The target is a DUF4440 domain-containing protein from Rhodobacterales.

Target sequence: MTDLETTLWESEKSFWMEGADFYESRLADGALMVLPYPVGLMRRDAAIDAIRQAPRWGGVELSDRAVTRRGATAVLSYRATGWRDGDGVPYRALCASTYVEDDDGTWLMLAHNQQALGEDVV

Starting binder sequence: SVEKKVYARLVSGSQPKEILDFYAELHEEFKDLEEGEEAREYLKELVEGTKEHYNLSEEDVEYYREFLEQ

The two are predicted to dock like this:
């Protein structure tokens, strides 16, 4: 795994586990989120506001990971498995995230989408 | 508002039962407030939308439909 790929996967995990300060520093201008019903579509600042009040994941596993890069754009796809307070069934989703490199060489998330998975996911 | 609370709690993703339980919690929080009727109608729409989007059965949502009529 390249150094960039490691950086992107660490950033992706942080978006699951960290709070609003991380989102504010690492979401690109104009970032767009597509989240499962009922949340749906959110723009950057709405997502930051929502995360500020949200509980964060106690643990997350990112599996079936793939990265495709074209210049200053990288797309990640993966399966997420998340746990809150260690009770109940984990949350599972198929996800994609788009990162862009800013002028300082920092990779910022420009887009993220989740497809929540049902019981019969094999 | 009830909508803002929905977004804040659910922005991180949740299992359908957790989602439905949260709708019930919000109903209890808002039902005696001035906006209680509007909140209840919104939550009823969310129960049906959650059933559709997560492919839940009638049995999975029956309790919540009844709960929201209180």
């Amino acid at each position: 795994m390249t150094d960039l790929e490691t950086t992107l996967w660490e950033s992706e995990k942080s978006f699951w586990m960290e709070g609003a300060d991380f989102y504010e520093s690492r979401l690109a201008d104009g970032a767009l989120m597509v989240l499962p019903y009922p949340v749906g579509l959110m723009r950057r600042d709405a997502a930051i506001d929502a995360i500020r009040q949200a509980p964060r994941w106690g643990g997350v596993e990112l599996s079936d990971r793939a990265v495709t890069r074209r210049g200053a754009t990288a797309v990640l796809s993966y399966r997420a498995t998340g746990w809150r307070d260690g009770d109940g069934v984990p949350y599972r989703a198929l996800c994609a995230s788009t990162y862009v490199e800013d002028d300082d060489g920092t990779w910022l998330m420009l887009a993220h989408n989740q497809q929540a998975l049902g019981e019969d996911v094999v | 508002s009830v909508e803002k609370k929905v977004y804040a709690r659910l922005v991180s993703g949740s299992q359908p039962k957790e989602i439905l339980d949260f709708y019930a919690e919000l109903h209890e929080e808002f039902k005696d407030l001035e906006e209680g009727e509007e909140a209840r109608e919104y939550l009823k729409e969310l129960v049906e939308g959650t059933k559709e989007h997560y492919n839940l059965s009638e049995e999975d949502v029956e309790y919540y439909r009844e709960f929201l009529e209180q």

All structures and outcomes were computed rather than measured, with each effect obtained by comparing predicted interfaces.

## Design 1: Y7K

Tyr7, in the binder's first helix, lay against target Val39. Replacing it with lysine was predicted to strengthen binding. Lys7 only grazed target Val39, Leu41 and Ala50, so the contacts did not explain the gain, although an aromatic ring appeared unnecessary here. This design became the baseline.

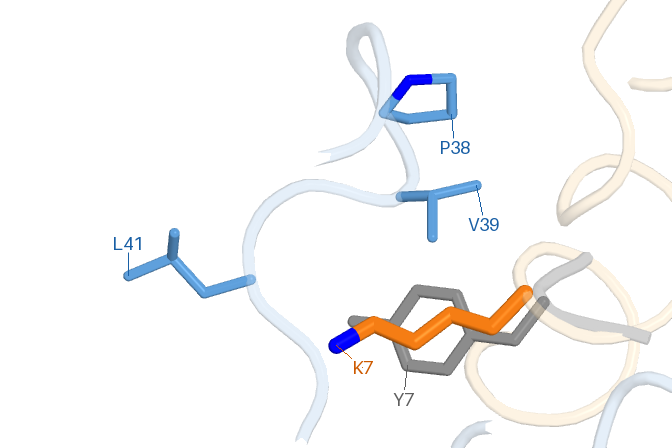
Y7K near target Pro38, Val39 and Leu41, with the old side chain in gray, the new one in orange and target residues in blue. Dashes in these pictures mark polar contacts in a single prediction; the text counts only contacts that most of the models share.

## Design 2: L56F+D60E

Neither Leu56, in a binder loop, nor Asp60, in the fourth helix, touched the target consistently. The design was predicted to bind much more weakly. The new residues also made no lasting contact, and binder Tyr23 lost its packing against target Pro38. An indirect effect on the binder's fold was possible, but could not be assigned to either change. The baseline was retained.

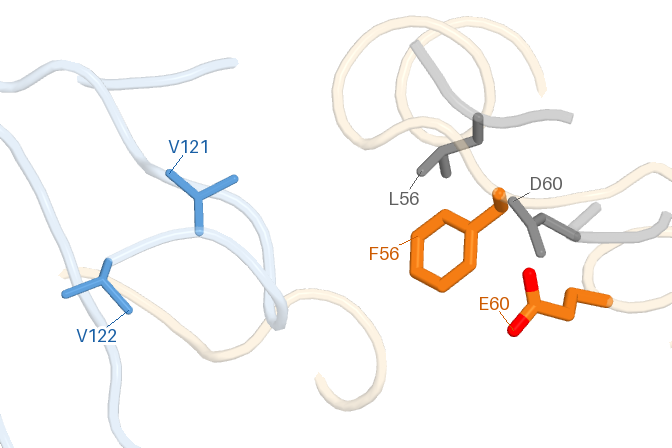
L56F+D60E, shown with target Val121 and Val122.

## Design 3: L46Y

Leu46, in the binder's third helix, rested against target Tyr37. Tyrosine at this position was computed to be unfavorable. It reached both Tyr37 and Pro38 of the target, and binder Ile19 also met Pro38. The added contacts brought no benefit, perhaps because leucine fitted this spot better than a larger ring with a polar tip. Leu46 was kept.

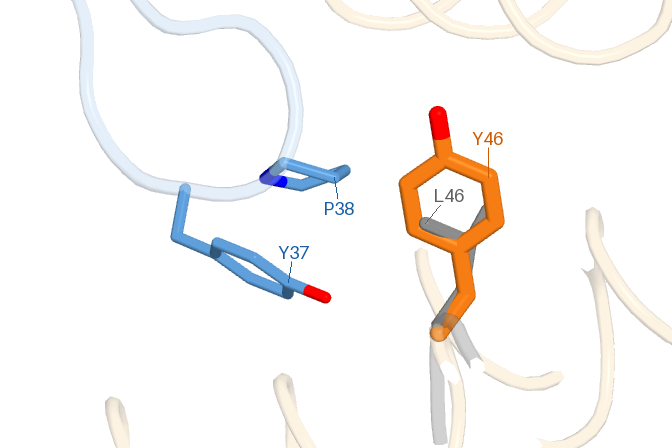
L46Y beside target Tyr37 and Pro38.

## Design 4: K17R+L46E

Lys17, in the binder's second helix, had no regular partner on the target, whereas Leu46 packed against target Tyr37. With both replaced, the binder was predicted to bind worse. Arg17 stayed clear of the target, and Glu46 hydrogen-bonded to Tyr37. Binder Ile19 gained contact with target Pro38, while binder Tyr23 lost it. Together with design 3, this suggested a preference for an aliphatic residue at position 46, although K17R may have contributed. Neither change was adopted.

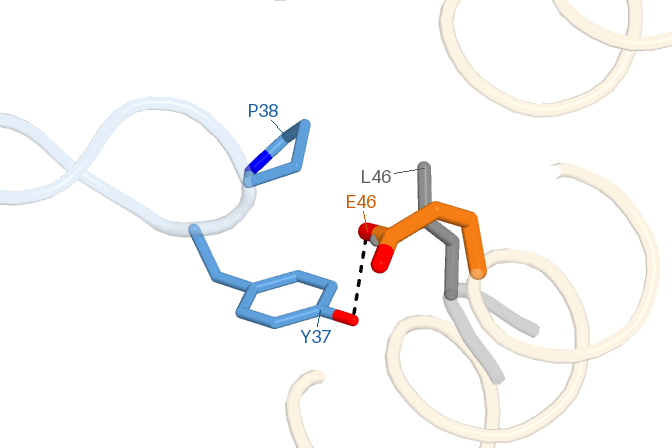
L46E beside target Tyr37 and Pro38.

## Design 5: Q15N+D60E

Gln15, in the loop after the binder's first helix, touched target Val89 and hydrogen-bonded to the backbone of Pro90. Binder Asp60 had no consistent contact. The resulting design was predicted to bind more tightly. Asn15 kept the hydrogen bond and lay against target Glu119, binder Ile19 met target Pro38, and Glu60 remained off the interface. The shorter amide may have suited the target backbone, but its effect was not separated from that of D60E. Both changes entered the baseline.

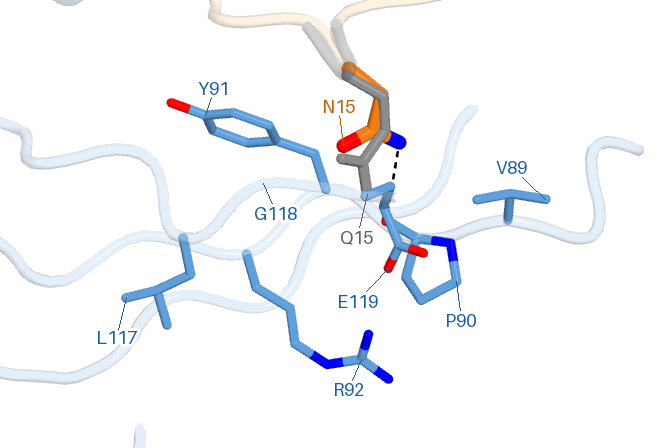
Q15N with target Val89, Pro90, Tyr91, Arg92, Leu117, Gly118 and Glu119.

## Design 6: A8T+S14A

Ala8, in the binder's first helix, contacted target Ala50 and Gln53, while Ser14, in the following loop, only brushed target Arg84 and Tyr91. The pair of changes was computed to be favorable. Both new residues kept the same partners. Elsewhere, binder Lys7, Val11 and Asn15 gained packing against target Val39, Met42 and Tyr91, respectively, while binder Ile19 left target Pro38 and binder Thr50 left target Tyr37. The first helix and its loop may have settled more closely onto the target, though neither change could be credited alone. Both were carried forward.

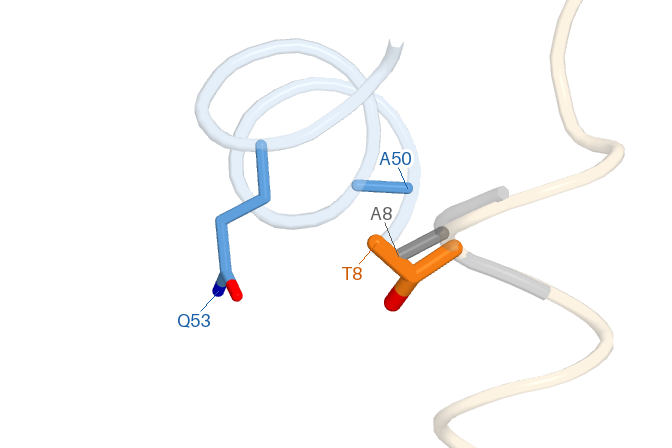
A8T next to target Ala50 and Gln53.

## Design 7: E45L+Y54K

Both positions lay in the binder's third helix. Glu45 made only glancing contact with target Tyr37, whereas Tyr54 packed against that residue and hydrogen-bonded to its backbone. The changes were predicted to weaken binding greatly. The complex could not be modelled reliably, leaving the new contacts unknown. Removal of the Tyr54 ring and hydroxyl was a plausible cause, but E45L could also have mattered. The baseline stood.

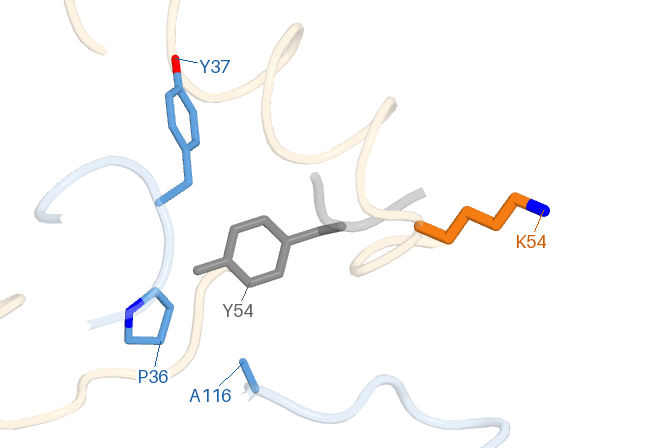
Y54K with target Pro36, Tyr37 and Ala116.

## Design 8: V11K

Val11, in the loop after the binder's first helix, sat against a nonpolar patch formed by target Met42, Ala50 and Ile51. The lysine variant was predicted to bind far worse. The binder shifted, and Lys11 ended up away from the patch, near the like charge of target Arg84. Binder Thr8 and Arg9 lost their packing against target Gln53 and Pro55, despite new hydrogen bonds to the target backbone from binder Lys7 and Ser12. The patch probably could not accommodate a long, charged side chain, and Val11 was retained.

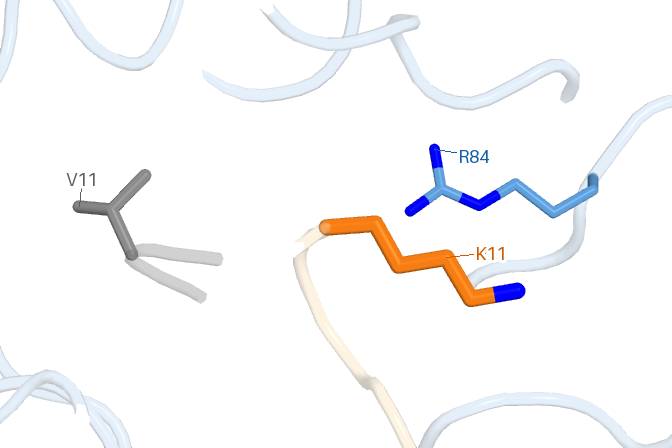
V11K and target Arg84, with the old binder superimposed on the new pose.

## Design 9: H53F

His53, in the binder's third helix, lay against target Tyr37. Phenylalanine here was computed to be strongly unfavorable. Phe53 touched target Pro36 as well as Tyr37, but neighboring binder Tyr54 lost its packing against Tyr37, and binder Glu18 no longer packed against target Arg84. The larger, nonpolar ring may have displaced Tyr54, costing more than it added. The change was discarded.

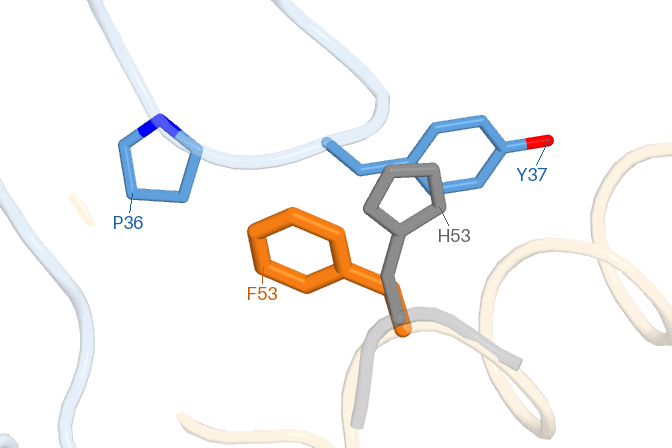
H53F beside target Pro36 and Tyr37.

## Design 10: R9L+L10F

In the binder's first helix, Arg9 touched target Pro55 and lay near the like-charged Arg84, while Leu10 rested on target Pro38. Much weaker binding was predicted for this design. The binder moved, bringing Leu9 onto Pro38 and Phe10 among target Tyr23, Met33, Leu35, Val39, Met42, Ala47 and Ile51. Binder Thr8 lost target Ala50, binder Val11 lost target Met42, and binder Ser12 lost its backbone hydrogen bond to target Trp57. Burying the new ring apparently came at the expense of the existing fit, although the two changes were not tested separately. Neither was kept.

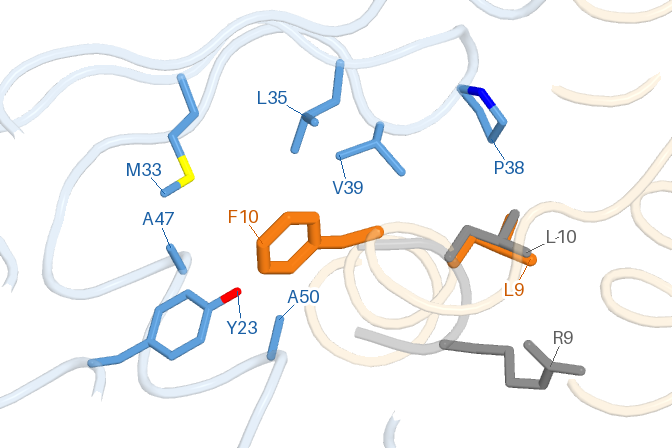
R9L+L10F with target Tyr23, Met33, Leu35, Pro38, Val39, Ala47 and Ala50.

## Design 11: E45D

Binder Glu45 lay at the edge of the interface, just brushing target Tyr37. Shortening it to aspartate left predicted binding essentially unchanged. Asp45 was equally peripheral. Binder Ile19 gained contact with target Pro38, and binder Glu18 lost its packing against target Arg84. Either acidic side chain seemed acceptable here, and the baseline kept Glu45.

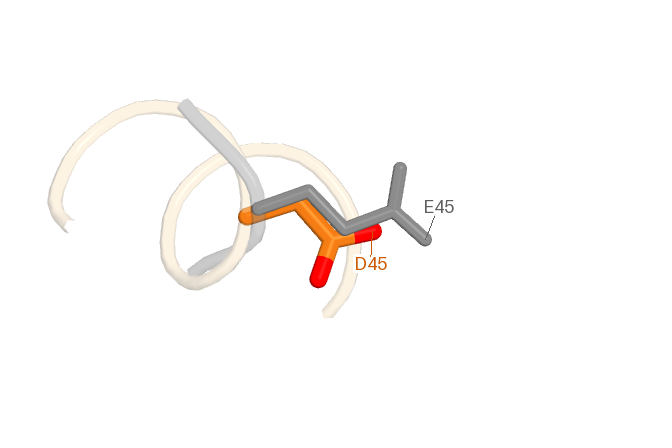
E45D, with no target residue close enough to be drawn.

## Design 12: E45M

The same binder glutamate, only lightly in contact with target Tyr37, was replaced by methionine. This design was predicted to bind more weakly. Met45 gained no real packing, while binder Asn15 lost its hydrogen bond to target Pro90 and binder Tyr54 lost its packing against Tyr37. Local contacts did not explain these effects, but the three variants at position 45 were consistent with a preference for an acidic residue. The baseline was unchanged.

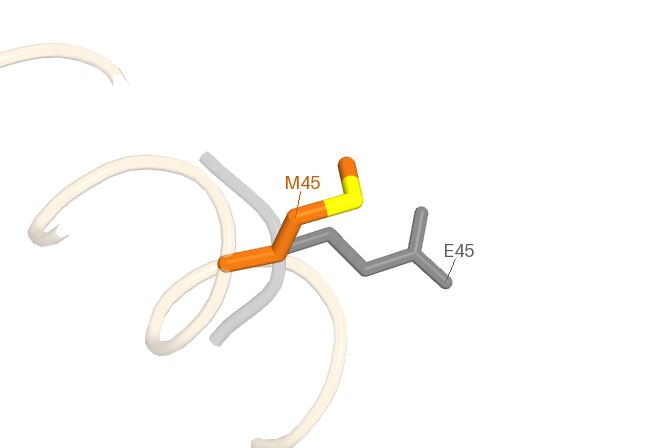
E45M, with no target residue near enough to appear.

## Design 13: E18N+G49N

Glu18, in the binder's second helix, packed against target Arg84 and formed a salt bridge with it, while also lying near the like-charged target Asp87. Gly49, in the third helix, grazed target Tyr37. Together, the changes were predicted to weaken binding. Asn18 touched Asp87 instead of Arg84, Asn49 packed against and hydrogen-bonded to Tyr37, and binder Lys7 lost its packing against target Val39. Loss of the salt bridge may have outweighed the gains, though G49N could itself have been costly. Both changes were dropped.

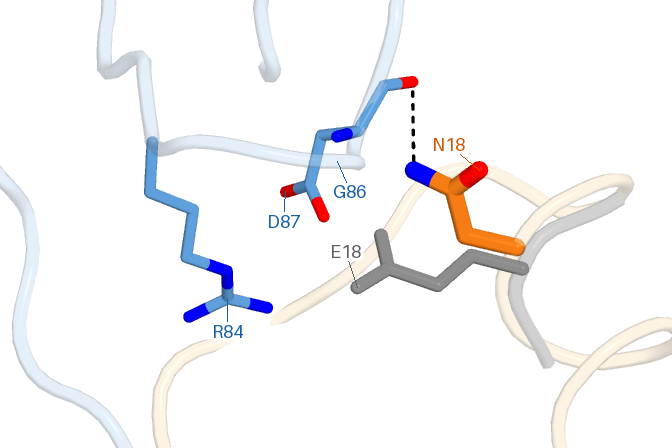
E18N near target Arg84, Gly86 and Asp87.

## Design 14: E18S+Y54M

Binder Glu18 supplied the salt bridge to target Arg84, and binder Tyr54 held target Tyr37 through packing and a backbone hydrogen bond. Replacing both was computed to be highly unfavorable. Ser18 hydrogen-bonded to target Asp87, and Met54 touched target Gly118 instead of Tyr37. Binder Val6 and Lys7 lost their packing against target Pro38 and Val39, and binder Asn15 lost its bond to target Pro90. Giving up both interactions probably loosened the interface, in unknown proportions. The baseline was retained.

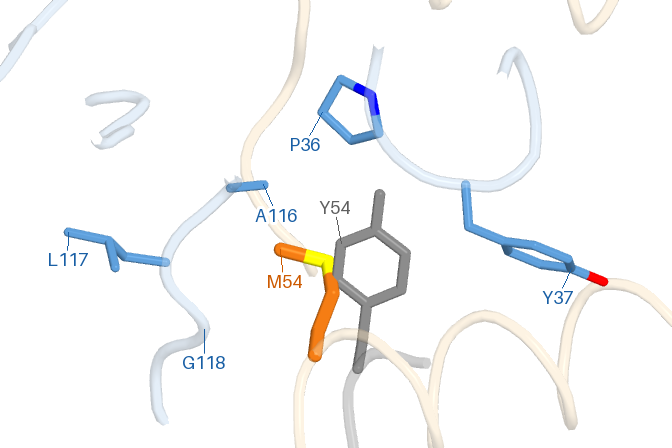
Y54M with target Pro36, Tyr37, Ala116, Leu117 and Gly118.

## Design 15: A14P+Y54F

Ala14, in the binder's loop, lightly touched target Arg84 and Tyr91, while binder Tyr54 lay against target Tyr37 and bonded to its backbone. The design was predicted to bind much worse. Pro14 remained peripheral, but binder Gly13 and Asn15 lost their hydrogen bonds to target Arg84 and Pro90. Phe54, lacking the hydroxyl, touched target Ala116 instead of Tyr37. Proline may have distorted the loop, and the missing hydroxyl may have released the ring. Neither effect was isolated, and neither change was adopted.

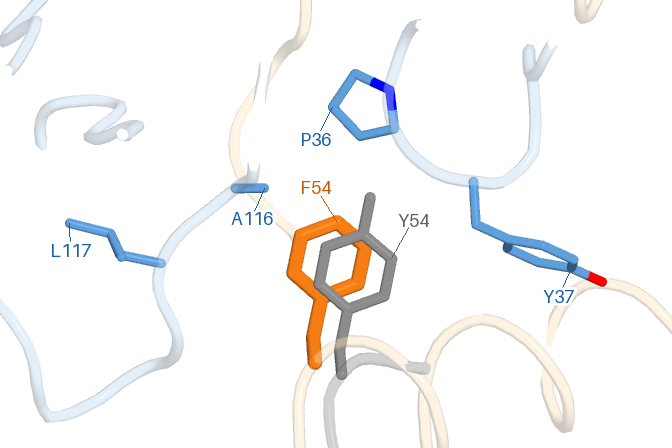
Y54F with target Pro36, Tyr37, Ala116 and Leu117.

## Design 16: Y23W

Tyr23, in the binder's second helix, packed against target Pro38. Tryptophan was predicted to weaken binding substantially. Trp23 still touched Pro38, but binder Lys7, Thr8 and Asn15 lost interactions with target Val39, Ala50 and Pro90, respectively. The bulkier ring may have kept the rest of the binder from seating closely. Tyr23 was kept.

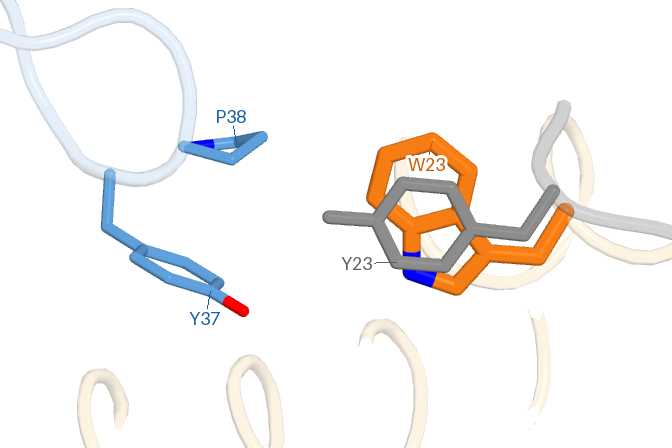
Y23W beside target Tyr37 and Pro38.

## Final design and target preferences

Design 6 was the best overall. It carried Y7K+A8T+S14A+Q15N+D60E and was predicted to bind far more tightly than the starting binder, with a confidently modelled interface.

Final binder sequence: SVEKKVKTRLVSGANPKEILDFYAELHEEFKDLEEGEEAREYLKELVEGTKEHYNLSEEEVEYYREFLEQ

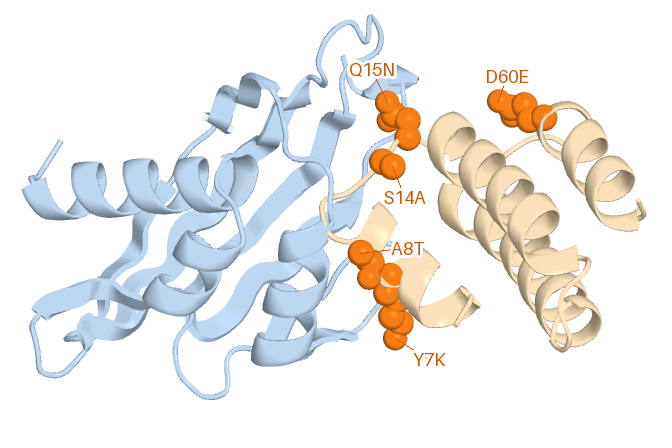
The final complex, with the target in pale blue, the binder in pale orange and side chains that differ from the start as orange spheres.

The predictions favored a close fit around the target's Tyr37–Pro38 loop. Binder Val6, Leu10 and Tyr23 surrounded Pro38, while binder Leu46, His53 and Tyr54 held Tyr37. Aliphatic Leu46, the compact His53 ring and Tyr54, with its hydroxyl bonded to the target backbone, were preferred, although Tyr54 was only ever replaced alongside another change. At position 11, a small hydrophobic residue suited target Met42, Ala50 and Ile51. Lysine was favored over tyrosine at position 7, and Thr8 fitted against target Ala50 and Gln53.

The favored polar contacts were backbone hydrogen bonds from binder Ser12 and Gly13 to target Trp57 and Arg84, bonds from binder Asn15 to the backbone of target Val89 and Pro90, and probably the salt bridge between binder Glu18 and target Arg84. Either acidic residue served at position 45.

The predictions argued against larger rings at positions 23, 46 and 53, lysine at 11 and methionine at 45. On less direct evidence, they also disfavored phenylalanine at 10 or 56 and proline at 14. Extra contacts at one position did not improve predicted binding when they came at the cost of the established ones.